# Mutating a nanobody against a Chloroflexota C-type cytochrome

Target, a C-type cytochrome from a Chloroflexota bacterium: MLSATAKWGFALILVLLLTGCADWSEFSRRVENPYPGDVAVVARGNTLYVAQGCAVCHGEKGAGNGPEAARLPVPPPDFTNRERMITRSDPDLFWAIVRGRERGQMPAYAEKLSENEIWDLVNYLRSLYQ

Starting nanobody, numbered sequentially rather than by an antibody scheme: QVQLQESGGGTVQPGGSLKLSCSAAPEIASRIVAYGWFRQAPGQEREFVAGILRDGDNTYYADSVKGRFTISRDNAMNAVYLQMNSVKAEDTAVYYCAALASRPPRGGTRLYEYWGQGTQVTVSS

Predicted starting complex, target first:
């Protein structure tokens, strides 16, 4: 049983935690693709896609059909599907690579790739449905 | 245990300048992937001010501060800064340092948010 002072403390902590989660979503939305559609950036992204082993799950051409895809709890997205890809913003793609996706067992790449390399990947992914 | 510690808050006149600092404790510093500055004025929701990735040079700002505030970092010192120039009455708030860091003891699919206790900035009008 918590004391009255402990109940007040718990309420304050809870409010701060909830507010903190919402605040970071605004930062997430403000990142901007510095070179959208740039041919050299796309080429670097292709090289990174191969080097980082993305095709193991996402497939050689990004169709979500890599050799390990059937073992995942959620199917990897199909980057060749224009209708689905155009509903996702560049920041959404960027942060998915940064943070990973727990449900899909996609690892976080923030410690492996620089910001610019992650943008190279985003531009490459965009090229796959065009 | 304090993971992020802000300093540099205080009172400043409109049009003046102030520099905020934040240091990250060594046990989280190597896992940080992003820093942010946020602020909360009385009766307002906490809002994003500025952000920077640990391994990138691009800086990101709320529209209300773009052109007046500059975020920077010093990875060797495990520190992030907010240079506040041309301050306005609307900039009066508690300023929070924040970081996103990977899940210990190694990188994973999940990032944790770390928050400082905040430092008060008051712009006298």
């Amino acid at each position: 049983m918590l004391s009255a002072t402990a109940k007040w403390g718990f309420a304050l902590i809870l409010v701060l935690l909830l507010t903190g989660c919402a605040d970071w979503s605004e930062f997430s939305r403000r990142v901007e693709n510095p070179y959208p559609g740039d041919v050299a950036v796309v080429a670097r992204g292709n090289t990174l896609y191969v080097a980082q082993g993305c095709a193991v799950c996402h497939g050689e051409k990004g169709a979500g059909n890599g050799p390990e895809a059937a073992r995942l709890p959620v199917p990897p997205p199909d980057f060749t599907n224009r209708e689905r890809m155009i509903t996702r913003s560049d920041p959404d793609l960027f942060w998915a690579i940064v943070r990973g996706r727990e449900r899909g067992q996609m690892p976080a790449y923030a410690e492996k790739l620089s910001e610019n390399e992650i943008w190279d990947l985003v531009n490459y992914l965009r090229s796959l449905y065009q | 245990q304090v993971q992020l510690q802000e300093s540099g808050g205080g009172t400043v006149q409109p049009g003046g300048s102030l520099k905020l600092s934040c240091s990250a404790a060594p046990e989280i510093a190597s896992r940080i992937v992003a820093y942010g500055w946020f602020r909360q004025a009385p009766g307002q929701e906490r809002e994003f001010v500025a952000g920077i990735l640990r391994d990138g040079d691009n800086t990101y700002y709320a529209d209300s501060v773009k052109g007046r505030f500059t975020i920077s970092r010093d990875n060797a010192m495990n520190a992030v800064y907010l240079q506040m120039n041309s301050v306005k009455a609307e900039d009066t708030a508690v300023y929070y340092c924040a970081a996103l860091a990977s899940r210990p003891p190694r990188g994973g699919t999940r990032l944790y948010e770390y928050w400082g206790q905040g430092t008060q900035v008051t712009v006298s009008s």

All structures and mutational effects here come from computer prediction, not measurement.

## Step 1: Val33→Ile/Tyr35→Asn/Leu100→Arg

Q: Is this variant predicted to bind the target worse than the starting design, our first template?

A: Yes, worse, and it cannot be placed reliably on the target. In the template, CDR1's Val33 rests on target Ala110, Tyr35 grazes target Trp24 and Phe27, and CDR3's Leu100 lies against target Trp24 and Trp95. Arginine may fit poorly in leucine's snug nonpolar site, though any of the mutations could contribute.

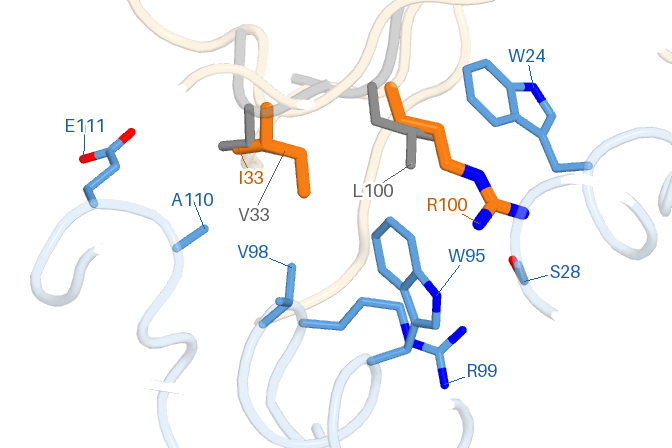
Leu100→Arg and Val33→Ile near target Trp24, Trp95 and Ala110, with old side chains gray, new ones orange and target residues blue. Here and below, any dashes link polar atoms that lie close in one sampled model; a bond that most other predictions lack is treated as absent in the text.

## Step 2: Asp55→Leu/Gly56→Ala/Leu100→Phe

Q: How should this variant rank against the template in predicted binding?

A: Far below it, with no trustworthy binding geometry. CDR2's Asp55 and Gly56 only brush the target around Glu115. Alanine may restrict a turn that needs glycine, or phenylalanine may crowd the target tryptophans beside Leu100.

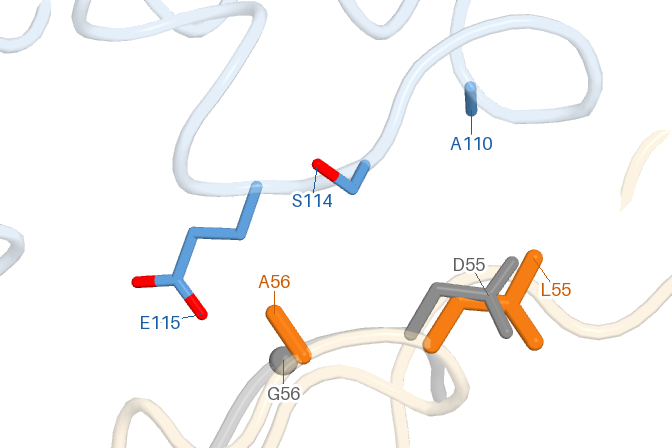
Asp55→Leu and Gly56→Ala, overlaid on the template's pose, near target Ala110, Ser114 and Glu115.

## Step 3: Ser102→Val/Pro105→Ser/Gly108→Ser/Glu113→Asp

Q: How does predicted affinity change with these CDR3 mutations?

A: It holds roughly steady, and the template stays. Val102 gives up serine's hydrogen bond to target Glu111, while the shorter Asp113 meets target Cys21 instead of Trp24. Positions 105 and 108 contribute little before or after. Binder Leu53 gains contact with target Phe27 and Trp95, perhaps offsetting the losses.

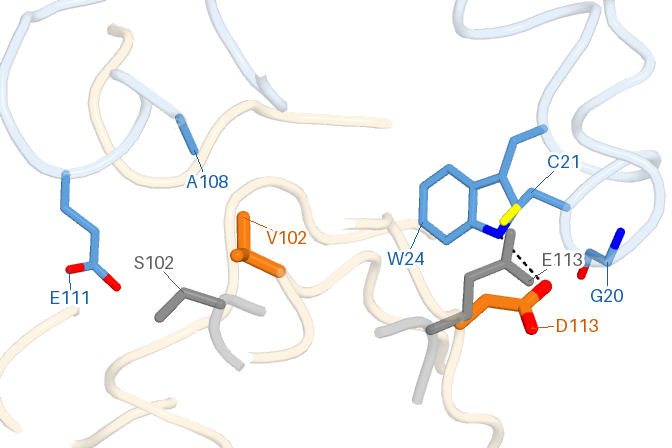
Glu113→Asp and Ser102→Val near target Cys21, Trp24, Ala108 and Glu111.

## Step 4: Gly36→Thr/Ala98→Asp

Q: In predicted binding, is this variant an improvement or a regression?

A: A large regression, leaving its placement uncertain. In the template, CDR3's Ala98 sits against target Trp24 and CDR1's Gly36 just reaches it. These tiny residues probably leave room for the indole ring, whereas the replacements add bulk and a charge that is costly to bury.

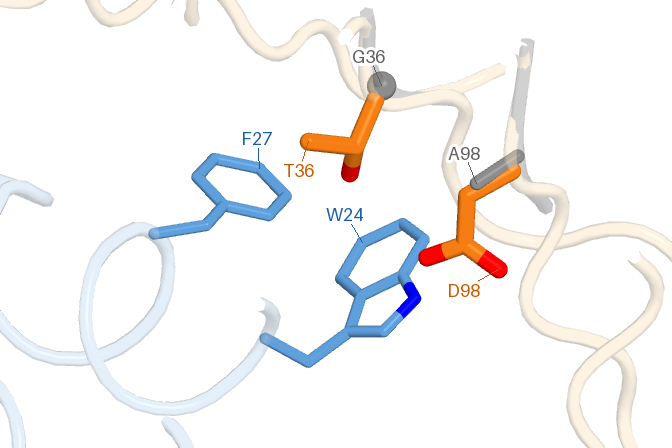
Ala98→Asp and Gly36→Thr, overlaid on the template's pose, near target Trp24 and Phe27.

## Step 5: Leu53→Phe/Asp55→Ile/Thr109→Gly

Q: Up, down or flat: where does predicted binding go?

A: Sharply up, making this the new template. CDR2's Leu53 touched target Phe94 and Glu115; phenylalanine keeps both and adds Phe27, Val31 and Trp95, apparently filling an aromatic pocket. Ile55 settles along target Lys112, Leu113 and Ser114 and removes a negative charge near target Glu115. CDR3's position 109 stays in light contact.

Binder Arg54 and Asn58 also gain hydrogen bonds, to the target's Glu111 backbone and Asn116 respectively, while framework Arg46 loses its salt bridge to target Asp23. The new CDR2 packing is a plausible cause, but no mutation is tested alone.

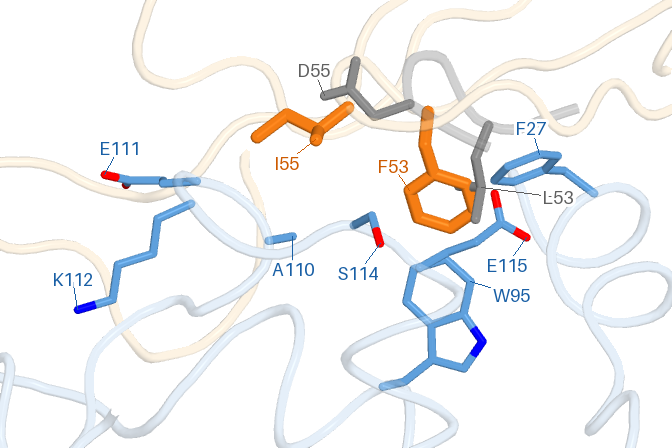
Leu53→Phe and Asp55→Ile near target Phe27, Trp95, Lys112, Ser114 and Glu115.

## Step 6: Tyr35→Phe/Phe53→Tyr/Tyr60→Val/Gly107→Ser

Q: Do these mutations bring stronger predicted binding than the template's?

A: No, it weakens greatly, and no dependable complex emerges. Tyr53 would bring a hydroxyl into a largely nonpolar pocket. CDR2's Tyr60 covers target Phe27, Arg30 and Val31 and hydrogen-bonds to Glu115, which the small valine could hardly match. Binder positions 35 and 107 had only marginal contacts.

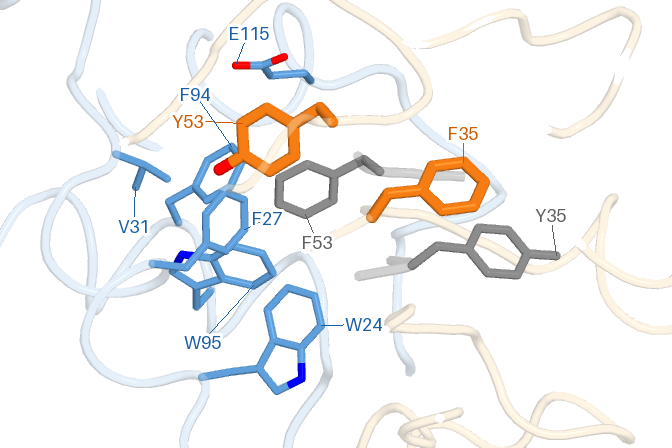
Phe53→Tyr and Tyr35→Phe near target Trp24, Phe27, Phe94 and Trp95.

## Step 7: Asn58→Ser/Gly107→Phe

Q: Is this variant expected to bind the target worse?

A: Yes, much worse. CDR2's Asn58 hydrogen-bonds to target Glu115 and Asn116, and serine keeps only the first. CDR3's Phe107 merely skims target Glu102. Binder Arg54 loses its hydrogen bond and Ile55 leaves target Lys112, suggesting that CDR2 sits less well with this combination.

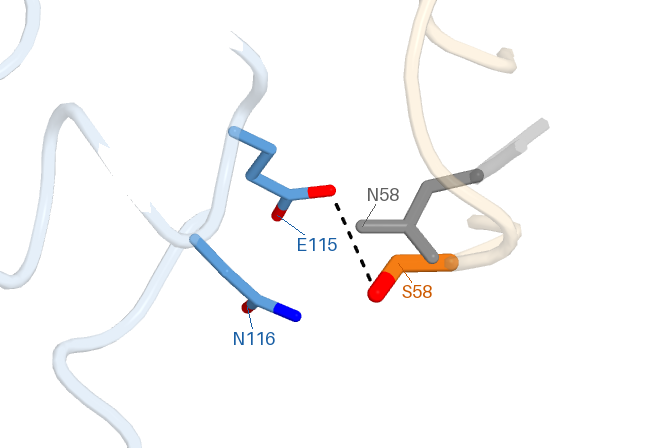
Asn58→Ser beside target Glu115 and Asn116.

## Step 8: Ser102→Asp/Arg106→Lys/Gly108→Ser

Q: Where does this variant rank against the template in modelled binding?

A: Far below it. Ser102 hydrogen-bonded to target Glu111, but aspartate puts a negative charge beside that glutamate, probably repelling it. Ser108 lacks glycine's backbone hydrogen bond to target Arg99, and position 106 remains peripheral. Binder Arg46 regains its salt bridge to target Asp23, evidently without compensating.

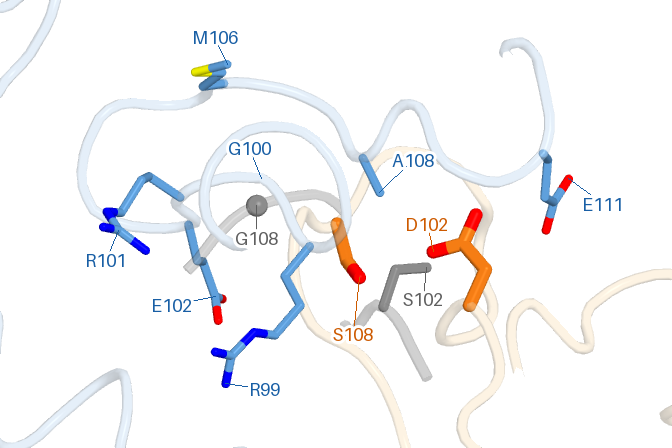
Ser102→Asp and Gly108→Ser near target Arg99, Glu102 and Glu111.

## Step 9: Asp57→Gly/Ser102→Leu/Gly107→Phe/Gly108→Ser

Q: What happens to predicted affinity here?

A: It rises, and the variant becomes the template. Leu102 trades a hydrogen bond for packing against target Arg99, Ala108 and Glu111; even charged residues offer nonpolar stems to lean on. Phe107 now lies along target Gln105, Met106 and Pro107, and its backbone hydrogen-bonds to that of target Glu102.

Ser108 again loses its bond to target Arg99, and CDR2's position 57 makes no lasting contact either way. Phe107 and Ser108 both appeared in losing variants, so their effect seems to depend on the accompanying mutations.

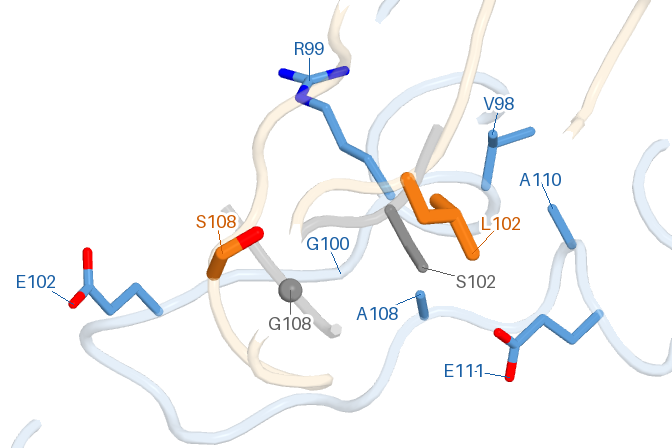
Ser102→Leu and Gly108→Ser near target Arg99, Glu102, Ala108 and Glu111.

## Step 10: Ala98→Pro/Gly109→Ser/Arg110→Asn

Q: Is this a predicted improvement or regression in binding?

A: A regression. Pro98 still touches target Trp24, Ser109 keeps the backbone hydrogen bond to target Arg99, and Asn110 loses only a faint contact with that arginine. The contacts do not explain the drop; adding proline and removing glycine may strain CDR3.

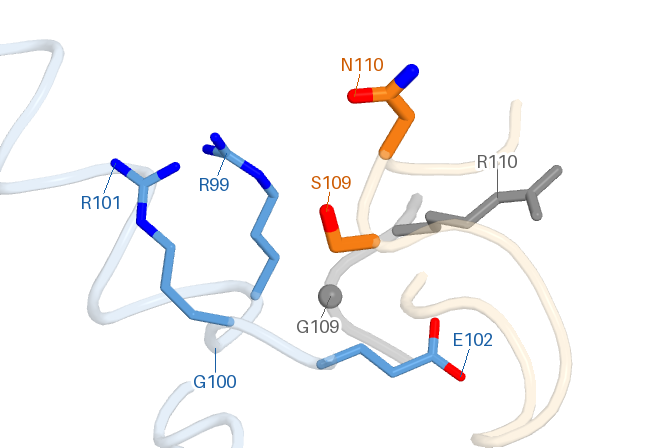
Gly109→Ser and Arg110→Asn near target Arg99, Gly100, Arg101 and Glu102.

## Step 11: Phe53→Tyr/Leu102→Thr

Q: Is predicted binding up, down or flat?

A: Far down. Tyr53 keeps target Phe27 and Glu115 but loses Val31, Phe94 and Trp95, as though its hydroxyl prevents the ring from seating. Thr102 gains a hydrogen bond to target Glu111 but no longer reaches Arg99. Both positions give up packing, so both may contribute.

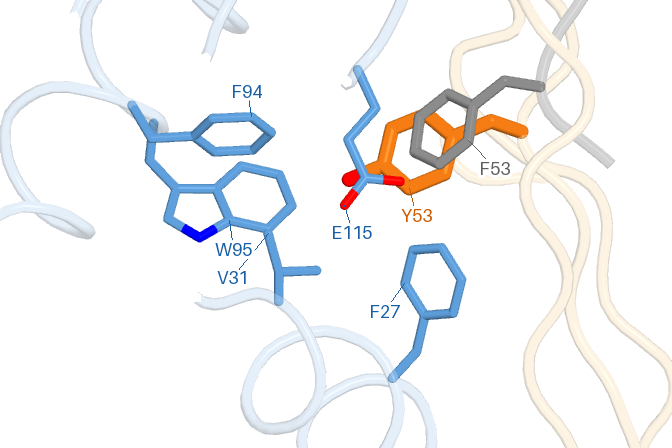
Phe53→Tyr near target Phe27, Val31, Phe94, Trp95 and Glu115.

## Step 12: Phe53→Asn/Leu102→Tyr/Gly109→Ser

Q: Does this variant bind more strongly than the template in the prediction?

A: No, far more weakly, and its position on the target is unresolved. Small, polar asparagine is unlikely to replace Phe53 among the target's aromatic rings. Tyrosine may be too large for Leu102's place beside target Ala108, and Ser109 again removes a flexible glycine.

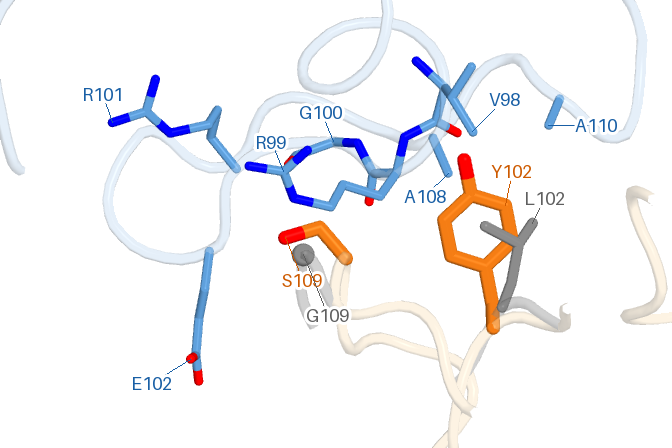
Leu102→Tyr and Gly109→Ser, overlaid on the template's pose, near target Arg99, Ala108 and Ala110.

## Step 13: Ser30→Thr/Phe53→Tyr/Asn58→Tyr/Phe107→Leu

Q: Is this variant predicted to bind worse?

A: Yes, far worse, with no convincing docked arrangement. Tyr53 repeats the pocket hydroxyl, Tyr58 puts a large ring where asparagine bonded to target Glu115 and Asn116, and Leu107 offers less surface to target Gln105 through Pro107. CDR1's Ser30 only grazed target Glu111. The individual effects cannot be separated.

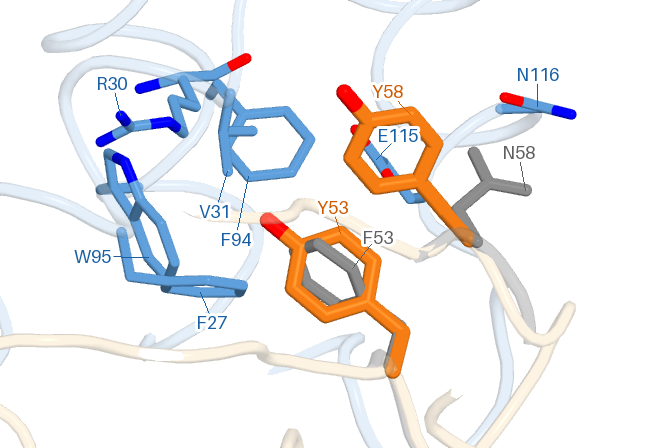
Phe53→Tyr and Asn58→Tyr, overlaid on the template's pose, near target Phe27, Trp95, Glu115 and Asn116.

## Step 14: Gly36→Trp/Phe53→Val/Asn58→Leu/Leu100→Asp

Q: How does this variant rank against the template in predicted binding?

A: Far below it, again without a reliable fit. Trp36 adds bulk and Asp100 adds charge beside target Trp24. Val53 probably underfills the aromatic pocket, and leucine's side chain cannot make Asn58's hydrogen bonds. Any of these could be damaging.

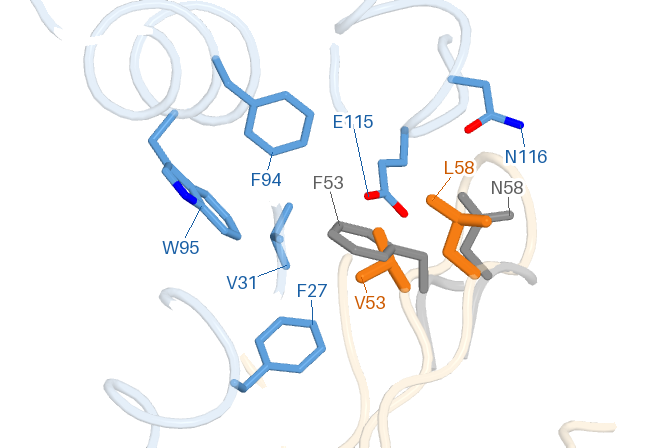
Phe53→Val and Asn58→Leu, overlaid on the template's pose, near target Phe27, Phe94, Trp95 and Glu115.

## Step 15: Asn58→Ser/Pro105→Ser

Q: How does predicted affinity respond to this pair?

A: It rises, and both mutations are kept. Ser58 gives up target Asn116 but hydrogen-bonds to target Glu115 through both side chain and backbone. The backbones of binder Gly56 and Gly57 join in, while Tyr60 lets go of that glutamate.

Ser58 was part of a loss in step 7, when position 57 was aspartate; glycine there may now let the loop cradle the target's carboxylate. Position 105 has no stable target contact before or after, though it could affect CDR3's shape.

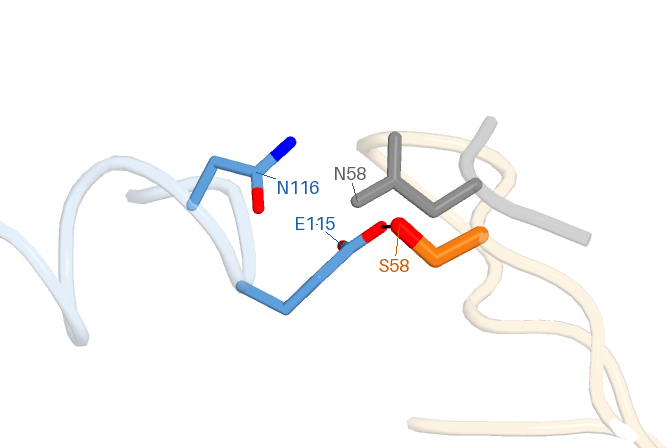
Asn58→Ser next to target Glu115 and Asn116.

## The resulting design and what the target favors

The best design combines steps 5, 9 and 15 and is predicted to bind far better than the start, with a confidently modelled interface: QVQLQESGGGTVQPGGSLKLSCSAAPEIASRIVAYGWFRQAPGQEREFVAGIFRIGGSTYYADSVKGRFTISRDNAMNAVYLQMNSVKAEDTAVYYCAALALRPSRFSGRLYEYWGQGTQVTVSS

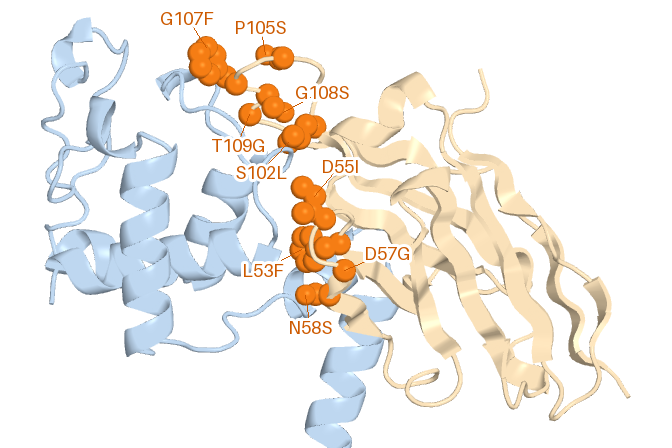
The whole final complex, with the target pale blue, the binder pale orange and side chains that differ from the start as orange spheres.

The predictions favor phenylalanine at binder position 53, in the pocket lined by target Phe27, Val31, Phe94 and Trp95, with Tyr60 and framework Phe48 also covering target Phe27. Every variant replacing Phe53 with tyrosine, asparagine or valine fares far worse, though each carries other mutations. Around target Trp24, they favor keeping the binder's small Gly36 and Ala98 and nonpolar Phe38 and Leu100.

On the target's stretch from Arg99 to Ser114, the favored combination is hydrophobic Ile55, Leu102 and Phe107, with Gly109 pairing its backbone with target Arg99. Target Glu115 suits a compact loop of hydrogen-bond donors, here Gly56, Gly57 and Ser58.

The predictions argue against polar groups at position 53, added charge or bulk beside target Trp24, bulky residues at 58, and an acid at 102 facing target Glu111.